The binder covers a surface on a phage protein from Idiomarina where a short helical stretch and its adjoining loop meet several strands. Nonpolar side chains from the helix and strands form much of this site, with polar and charged residues alongside them.

Target sequence: MDLLSAIEDRLGQIQVSGKALFKRIDQAVDASTILDATQVRADGAFVVPIEDGAQSNERTTGRYSQLIRERFGVLIACRSVNDALGSTVNRRLAEMKRAVRSAIAGYEPGEPYESIVFEQGQLFEFRKGGVLWIDEFSVEYIYEGQS

Starting minibinder, 94 residues: PPLRKLTAWERPVLYIKVLVLLNDYAEEQGVSIASLVNANAGSAEELKRLVERIARESPENRDRAESIAEQMEADPEALERIFRRLKEQLARNQ

Structure prediction before any mutation:
């Protein structure tokens, strides 16, 4: 829970030319939030949990230990109205992608998490009112059990 | 050793595409997404058939529905995970 909130807070701190870049920031952990985000009613960034993965415990002595990789996405909603040539939305989306990646890649959300890694991005969908883009990130930490 | 890179990335994106498609079709039909799913998708296979029906019967949604149906056919595990997540999400909102 603290990871997604930390990312959400970090996204809220992004400014371009002294103004907050996104008017809406939220965690897209349920269907209603996801659906609302896809209407592209404002420039927005939505943190989407994706998947956790684990490596087997390789230690032959000591406490139980696993490397955990958590994956999440940042769904970027870039509003565009009456942009027949698409040039304005393409420029603004590129700015948004750069800003999100600059803020999140390499960010340390705090114990137990290591630095966040940018994995990939892709166009999600064109919608009436704008475009949706999704960037994927991952972060690792070591889970240690008690023995 | 480091975690291997997984193709699981595409599954959450496919889930969102399914959710958006079902919402757009439900709006076209004048029903809630929950009503649409509860009436037509009691299993993962029935969800795939609903998407295929949307492709046949809704010109506005045809191309997206066909693309989604192809992805569902290509990855039955993804289809099962999407179905479970959809039912969980809709149950939370009822």
């Amino acid at each position: 829970m603290d990871l997604l909130s930390a990312i959400e807070d970090r996204l809220g701190q992004i400014q371009v030319s002294g103004k907050a870049l996104f008017k809406r920031i939220d965690q897209a952990v349920d269907a209603s939030t996801i659906l609302d985000a896809t209407q592209v009613r404002a420039d927005g960034a939505f943190v989407v949990p994706i998947e956790d993965g684990a490596q087997s415990n390789e230690r032959t002595t000591g406490r139980y230990s696993q490397l955990i990789r958590e994956r999440f996405g940042v769904l970027i909603a870039c509003r565009s109205v009456n942009d027949a040539l698409g040039s304005t939305v393409n420029r603004r989306l590129a700015e948004m992608k750069r800003a999100v990646r600059s803020a999140i890649a390499g960010y340390e959300p705090g114990e137990p998490y290591e630095s966040i890694v940018f994995e990939q991005g892709q166009l999600f969908e064109f919608r009436k009112g704008g475009v949706l883009w999704i960037d994927e990130f991952s972060v690792e930490y070591i889970y240690e059990g008690q023995s | 050793p480091p975690l291997r890179k997984l193709t699981a990335w595409e599954r959450p994106v496919l889930y969102i595409k399914v959710l958006v498609l079902l919402n757009d079709y439900a709006e076209e039909q004048g029903v809630s997404i929950a009503s649409l799913v509860n009436a037509n998708a009691g299993s993962a296979e029935e969800l795939k058939r609903l998407v295929e029906r949307i492709a046949r019967e809704s010109p506005e949604n045809r191309d997206r529905a066909e693309s989604i149906a192809e992805q569902m056919e290509a990855d039955p595990e993804a289809l099962e995970r999407i179905f479970r997540r959809l039912k969980e999400q809709l149950a939370r909102n009822q």

All structures and binding outcomes described here are computed, and none is measured.

In the starting design, the binder's first helix supplies most of the interface, from Trp9 on the target's strands to Leu19 and Asn23 on its helical stretch. Binder Asp24 and Arg64 form salt bridges with target Arg127 and Glu125, respectively, and binder Gln89 meets the loop. Each candidate carries binder mutations made on the current lead, which is initially the starting design.

The first candidate changes Trp9 to Phe and Leu19 to Met, both in the first helix. Binding after these mutations is predicted to be greatly reduced. In the lead, Trp9 lies against target Ile50, Gln120, Gln122, Ile134 and Glu136, while Leu19 rests on target Ala31, Ile34 and Leu35. The candidate has no reliable bound arrangement. A smaller ring and a more flexible chain may loosen both patches, but their effects cannot be separated.

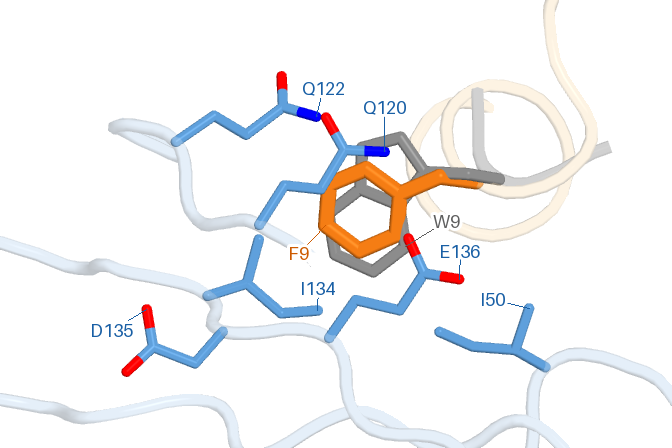
Trp9 to Phe, with the old side chain in gray, the new in orange, and target Ile50, Gln120, Gln122, Ile134, Asp135 and Glu136 in blue. The close-ups each come from a single predicted structure, whose polar contacts are dashed; the text goes by what most predictions agree on, which may be fewer bonds.

The next candidate combines Leu19 to Ile with Gln89 to Glu. Its predicted affinity stands far below that of the current lead. From the fifth helix, Gln89 hydrogen-bonds to the backbone of target Val29 and Ala31, beside Asp30. Glutamate lacks the amide's donor group, and isoleucine moves a branch closer to the binder's backbone. Either could spoil the fit, though the new complex is too uncertain to show which.

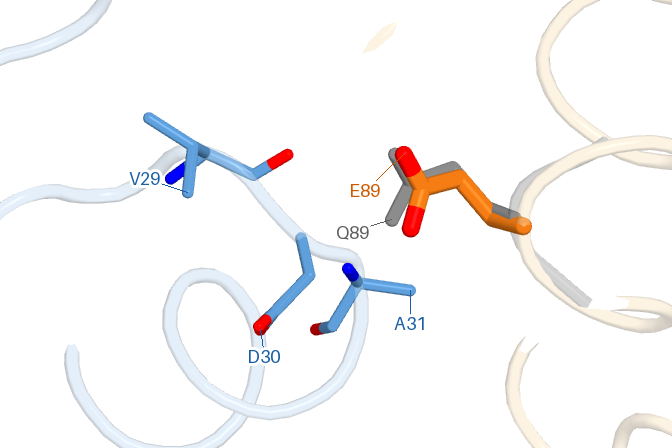
Gln89 to Glu, overlaid on the earlier pose beside target Val29, Asp30 and Ala31.

Arg64 to Tyr, in the fourth helix, is paired with Arg92 to Glu, in the fifth. According to the prediction, these mutations make the binder worse at holding the target. Tyr64 still touches target Glu125 but cannot keep arginine's salt bridge to it. Arg92 only grazes target Val29 and Asp30, and Glu92 makes no lasting contact. Removing positive charge near acidic target residues plausibly contributes.

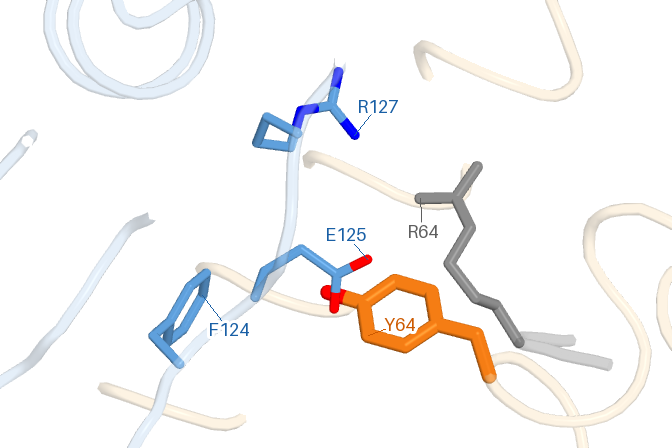
Arg64 to Tyr, with target Phe124, Glu125 and Arg127.

With Leu3 to Asn and Gln89 to Met, modelled binding falls sharply. Leu3 sits in a binder loop without persistent target contact, so suspicion rests on Met89, whose side chain cannot reproduce glutamine's hydrogen bonds to the target loop. This remains an inference, since the mutations come together and the candidate cannot be placed with confidence.

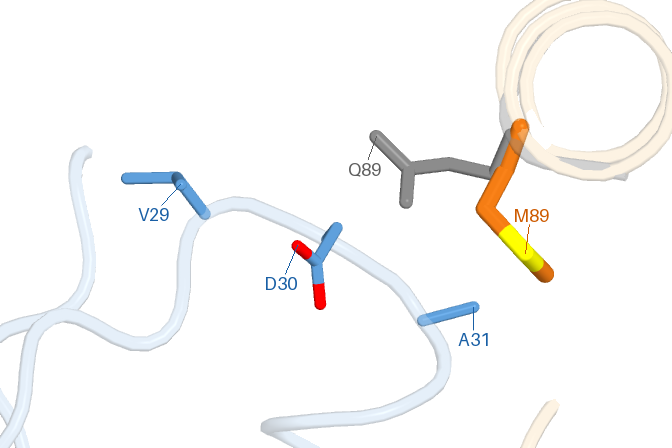
Gln89 to Met, superimposed on the earlier pose with target Val29, Asp30 and Ala31.

After Leu19 to Asn and Arg85 to Asn, computed affinity lies far below the current lead's. Arg85, in the fifth helix, merely brushes target Pro49, whereas Leu19 covers the nonpolar patch of target Ala31, Ile34 and Leu35. No dependable complex emerges, but a polar amide probably suits that patch poorly, since it would shed water with few hydrogen-bond partners in return.

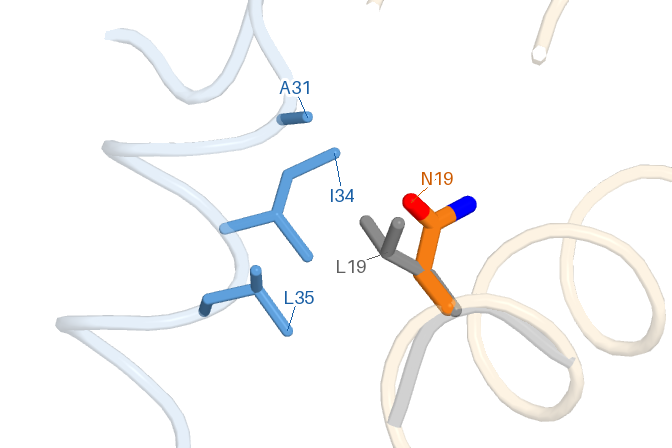
Leu19 to Asn, placed on the earlier pose with target Ala31, Ile34 and Leu35.

Leu19 to Tyr, made alone, is predicted to weaken the binder's hold. The binder adopts a different pose, with Tyr19 against target Phe124 instead of Ala31, Ile34 and Leu35. This suggests that the space beside the target helix accommodates leucine more readily than a long, rigid aromatic side chain.

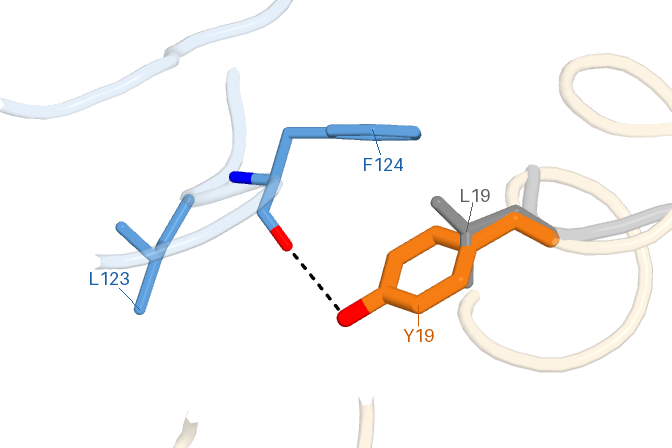
Leu19 to Tyr near target Leu123 and Phe124, with the old binder overlaid on the new pose.

Binding after Ile16 to Thr is expected to be much reduced. Ile16 projects from the first helix onto target Ile34 and Phe124, linking the helical and strand portions of the site. Threonine is both smaller and more polar, and either property could weaken that link. The candidate's own contacts cannot be reliably assigned.

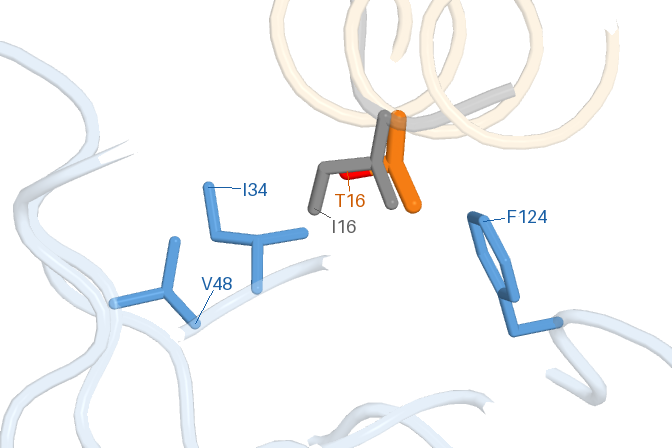
Ile16 to Thr, overlaid on the earlier pose among target Ile34, Val48 and Phe124.

For Ile16 to Val, predicted affinity stands far below that of the current lead. Valine remains nonpolar and is only one carbon smaller, yet no convincing bound pose results. Polarity alone therefore cannot explain both losses at this position, and sufficient reach toward target Ile34 and Phe124 appears to matter.

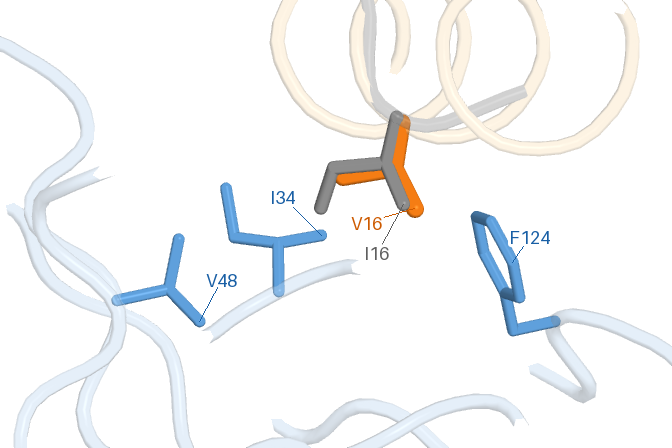
Ile16 to Val, superimposed on the earlier pose with target Ile34, Val48 and Phe124.

Another candidate changes Ala8 to Val and Asn23 to Thr, toward opposite ends of the first helix. The prediction makes it far worse at holding the target. In the lead, Ala8 lightly touches target Ile50 and Glu51, and Asn23 rests on target Leu35. Both replacements branch at the beta carbon, which helices generally disfavor, but there are no trustworthy new contacts to explain the loss.

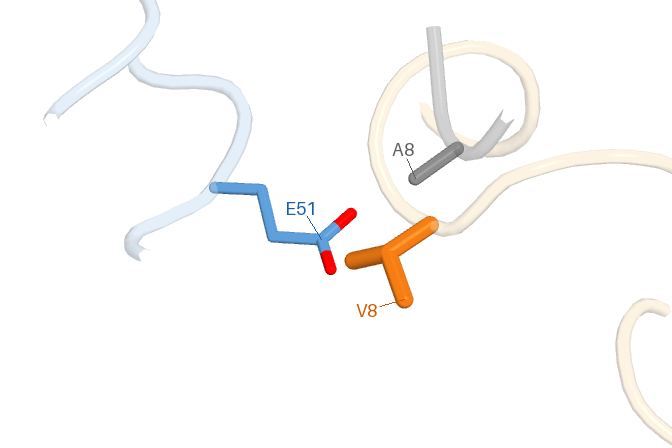
Ala8 to Val, placed on the earlier pose beside target Glu51.

Following Arg64 to Lys, computed binding is greatly reduced. Arg64 pairs with target Glu125 while lying near the like charge of target Arg127. Lysine preserves the positive charge, yet the binder's placement becomes uncertain. Arginine's length and broad guanidinium group may matter, although the contacts do not explain why lysine fares worse than the candidate containing Tyr64.

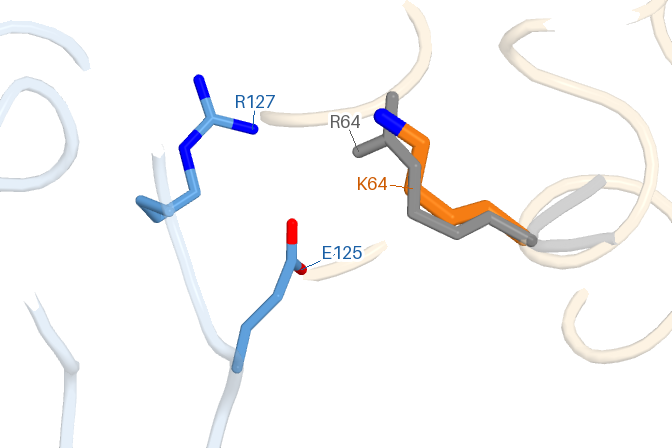
Arg64 to Lys, overlaid on the earlier pose with target Glu125 and Arg127.

Predicted affinity after Ile16 to Leu stands above that of the current lead. Leu16 retains the contacts with target Ile34 and Phe124 and also reaches Val48, while binder Trp9 gains contact with target Asp135. Leucine has the same size as isoleucine but branches farther from the backbone, which probably fills this nonpolar space better. This candidate replaces the starting design as the lead.

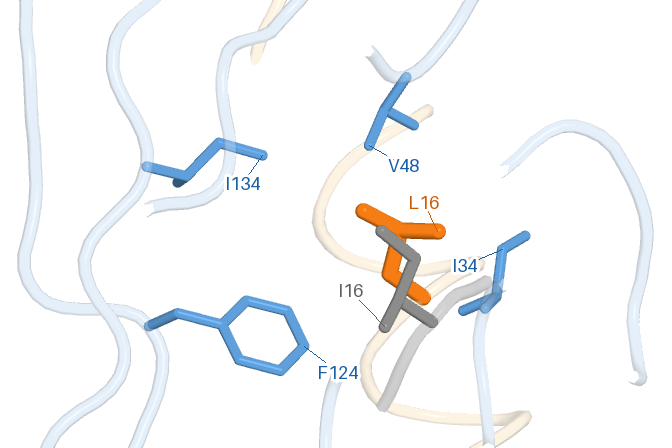
Ile16 to Leu, with target Ile34, Val48, Phe124 and Ile134.

On this background, Gln89 to Met and Arg92 to Glu are predicted to make the binder worse at holding the target. Met89 touches target Ala31 but gives up glutamine's hydrogen bond to that residue's backbone and its contact with target Asp30. Binder position 92 has no stable contact before or after. Farther away, binder Trp9 loses target Ile50, Ile134 and Asp135, suggesting that changes near the loop can affect the seating of the first helix.

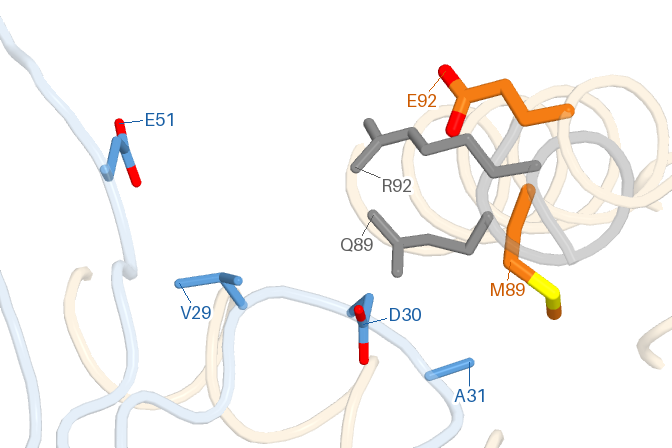
Gln89 to Met and Arg92 to Glu, with target Val29, Asp30, Ala31 and Glu51.

Binding after Lys17 to Gly is predicted to drop steeply. Lys17 lies against target Phe124 in the lead, and the candidate has no well-defined pose. Glycine removes that side chain and makes the backbone more flexible, so the loss may reflect both missing contact and a less stable first helix.

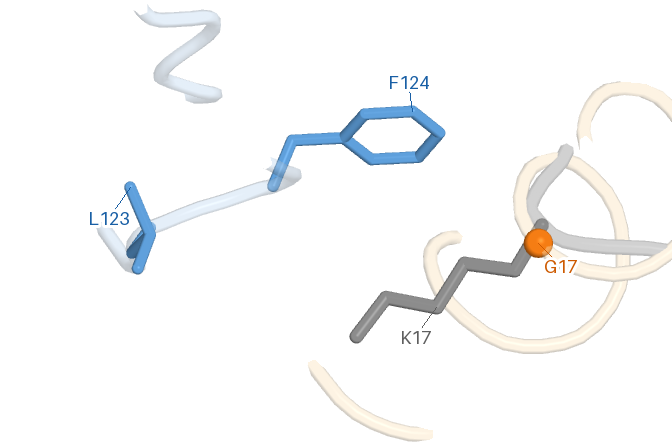
Lys17 to Gly, superimposed on the earlier pose beside target Leu123 and Phe124.

With Trp9 to Phe and Pro12 to Phe, modelled affinity rises above the current lead's. Phe9 keeps most of tryptophan's partners, exchanging target Asp135 for Gln122. Where Pro12 touches only target Ile50, Phe12 spreads across Val48, Ile50 and Ile134. Binder Arg85 gains a hydrogen bond to the backbone of target Pro49, while binder Leu16 and Arg64 lose their packing against target Val48 and Glu125, respectively. Wider nonpolar coverage and removal of a helical proline are plausible benefits, though neither mutation is tested alone. Both are carried forward, and Phe9, earlier part of an unfavorable pair, is evidently acceptable in this setting.

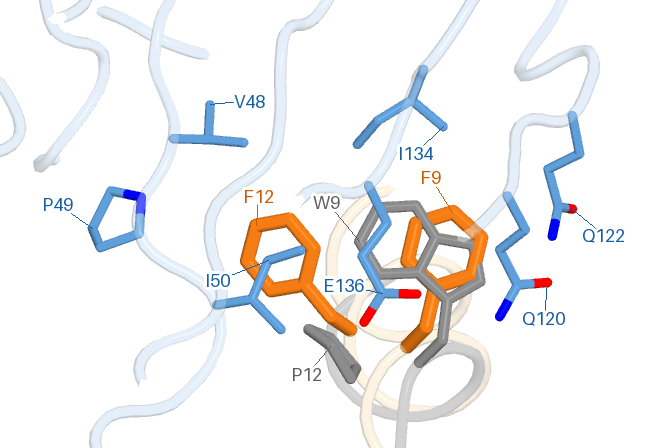
Trp9 to Phe and Pro12 to Phe, with target Val48, Pro49, Ile50, Gln120, Gln122, Ile134 and Glu136.

Gln89 to Asp and Asn93 to Ser both alter the fifth helix. According to the prediction, they make the binder better at holding the target. Asp89 lies against target Asp30 and Ala31 and forms a backbone-to-backbone hydrogen bond with Ala31. Whereas Asn93 scarcely reaches target Ser32, Ser93 hydrogen-bonds to the backbone of Ala31 and Ser32. Binder Arg92 takes over the bond to the backbone of target Val29, and binder Leu90 and Ile33 gain contact with target Ala31 and Leu35, respectively, although Phe9 loses target Ile50. The shorter side chains may together let the helix settle closer to the target. This candidate becomes the lead.

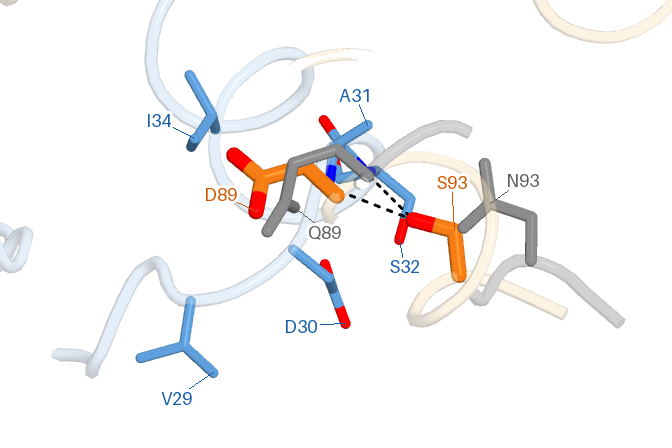
Gln89 to Asp and Asn93 to Ser, with target Val29, Asp30, Ala31, Ser32 and Ile34.

After Leu16 to Val and Ser93 to Asp, predicted binding is reduced. Val16 still touches target Ile34 and Phe124, but binder Lys17 loses its hydrogen bond to the backbone of Phe124. Asp93 keeps the bonds to the backbone of target Ala31 and Ser32, adding contact with both and a further bond to Ser32, yet it brings negative charge close to target Asp30. That repulsion, the shorter reach of valine, or both may outweigh the additions, and neither mutation is retained.

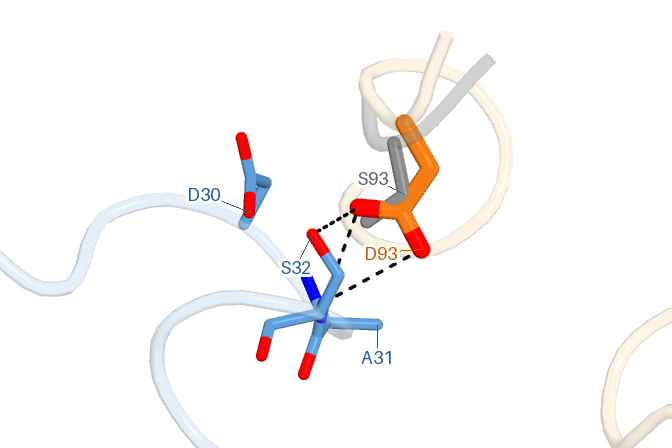
Ser93 to Asp, with target Asp30, Ala31 and Ser32.

The best design overall carries Trp9 to Phe, Pro12 to Phe, Ile16 to Leu, Gln89 to Asp and Asn93 to Ser. It is predicted to bind far better than the starting design, and its interface is modelled with confidence.

Final sequence: PPLRKLTAFERFVLYLKVLVLLNDYAEEQGVSIASLVNANAGSAEELKRLVERIARESPENRDRAESIAEQMEADPEALERIFRRLKEDLARSQ

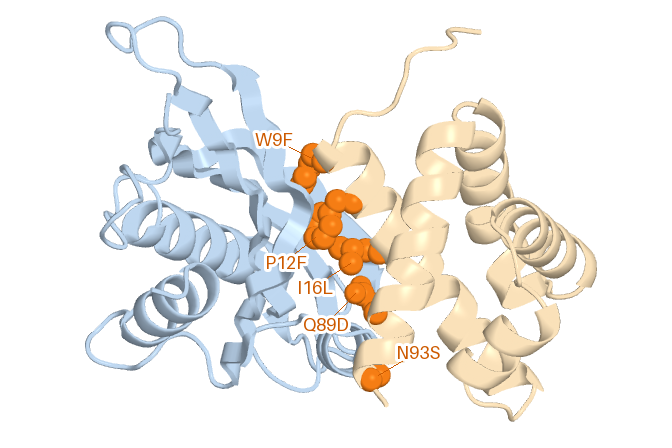
The whole final complex, with the target in pale blue, the binder in pale orange, and side chains that differ from the start as orange spheres.

The predictions favor a binder whose first helix presents a well-fitted nonpolar face. Phe9 and Phe12 together cover the strands around target Ile134, Leu16 spans target Ile34 and Phe124, and Leu19 fits against the target helix. Binder Val13, Lys17 and Val20 surround target Phe124. Around this core, binder Arg11, Asp24 and Arg64 pair with target Glu51, Arg127 and Glu125, respectively. In the fifth helix, the short polar pair Asp89 and Ser93 is favored, joining Arg92 in hydrogen bonds to the target backbone between Val29 and Ser32.

Single mutations argue against smaller, beta-branched residues at binder position 16, glycine at 17, tyrosine at 19 and lysine at 64. Paired mutations caution, less directly, against other replacements of Leu19, beta branching at 8 and 23, methionine or glutamate at 89, and added negative charge at 92 or 93 near target Asp30. Preserving chemical class is not enough on this surface, where the predictions also favor a particular reach and shape of side chain.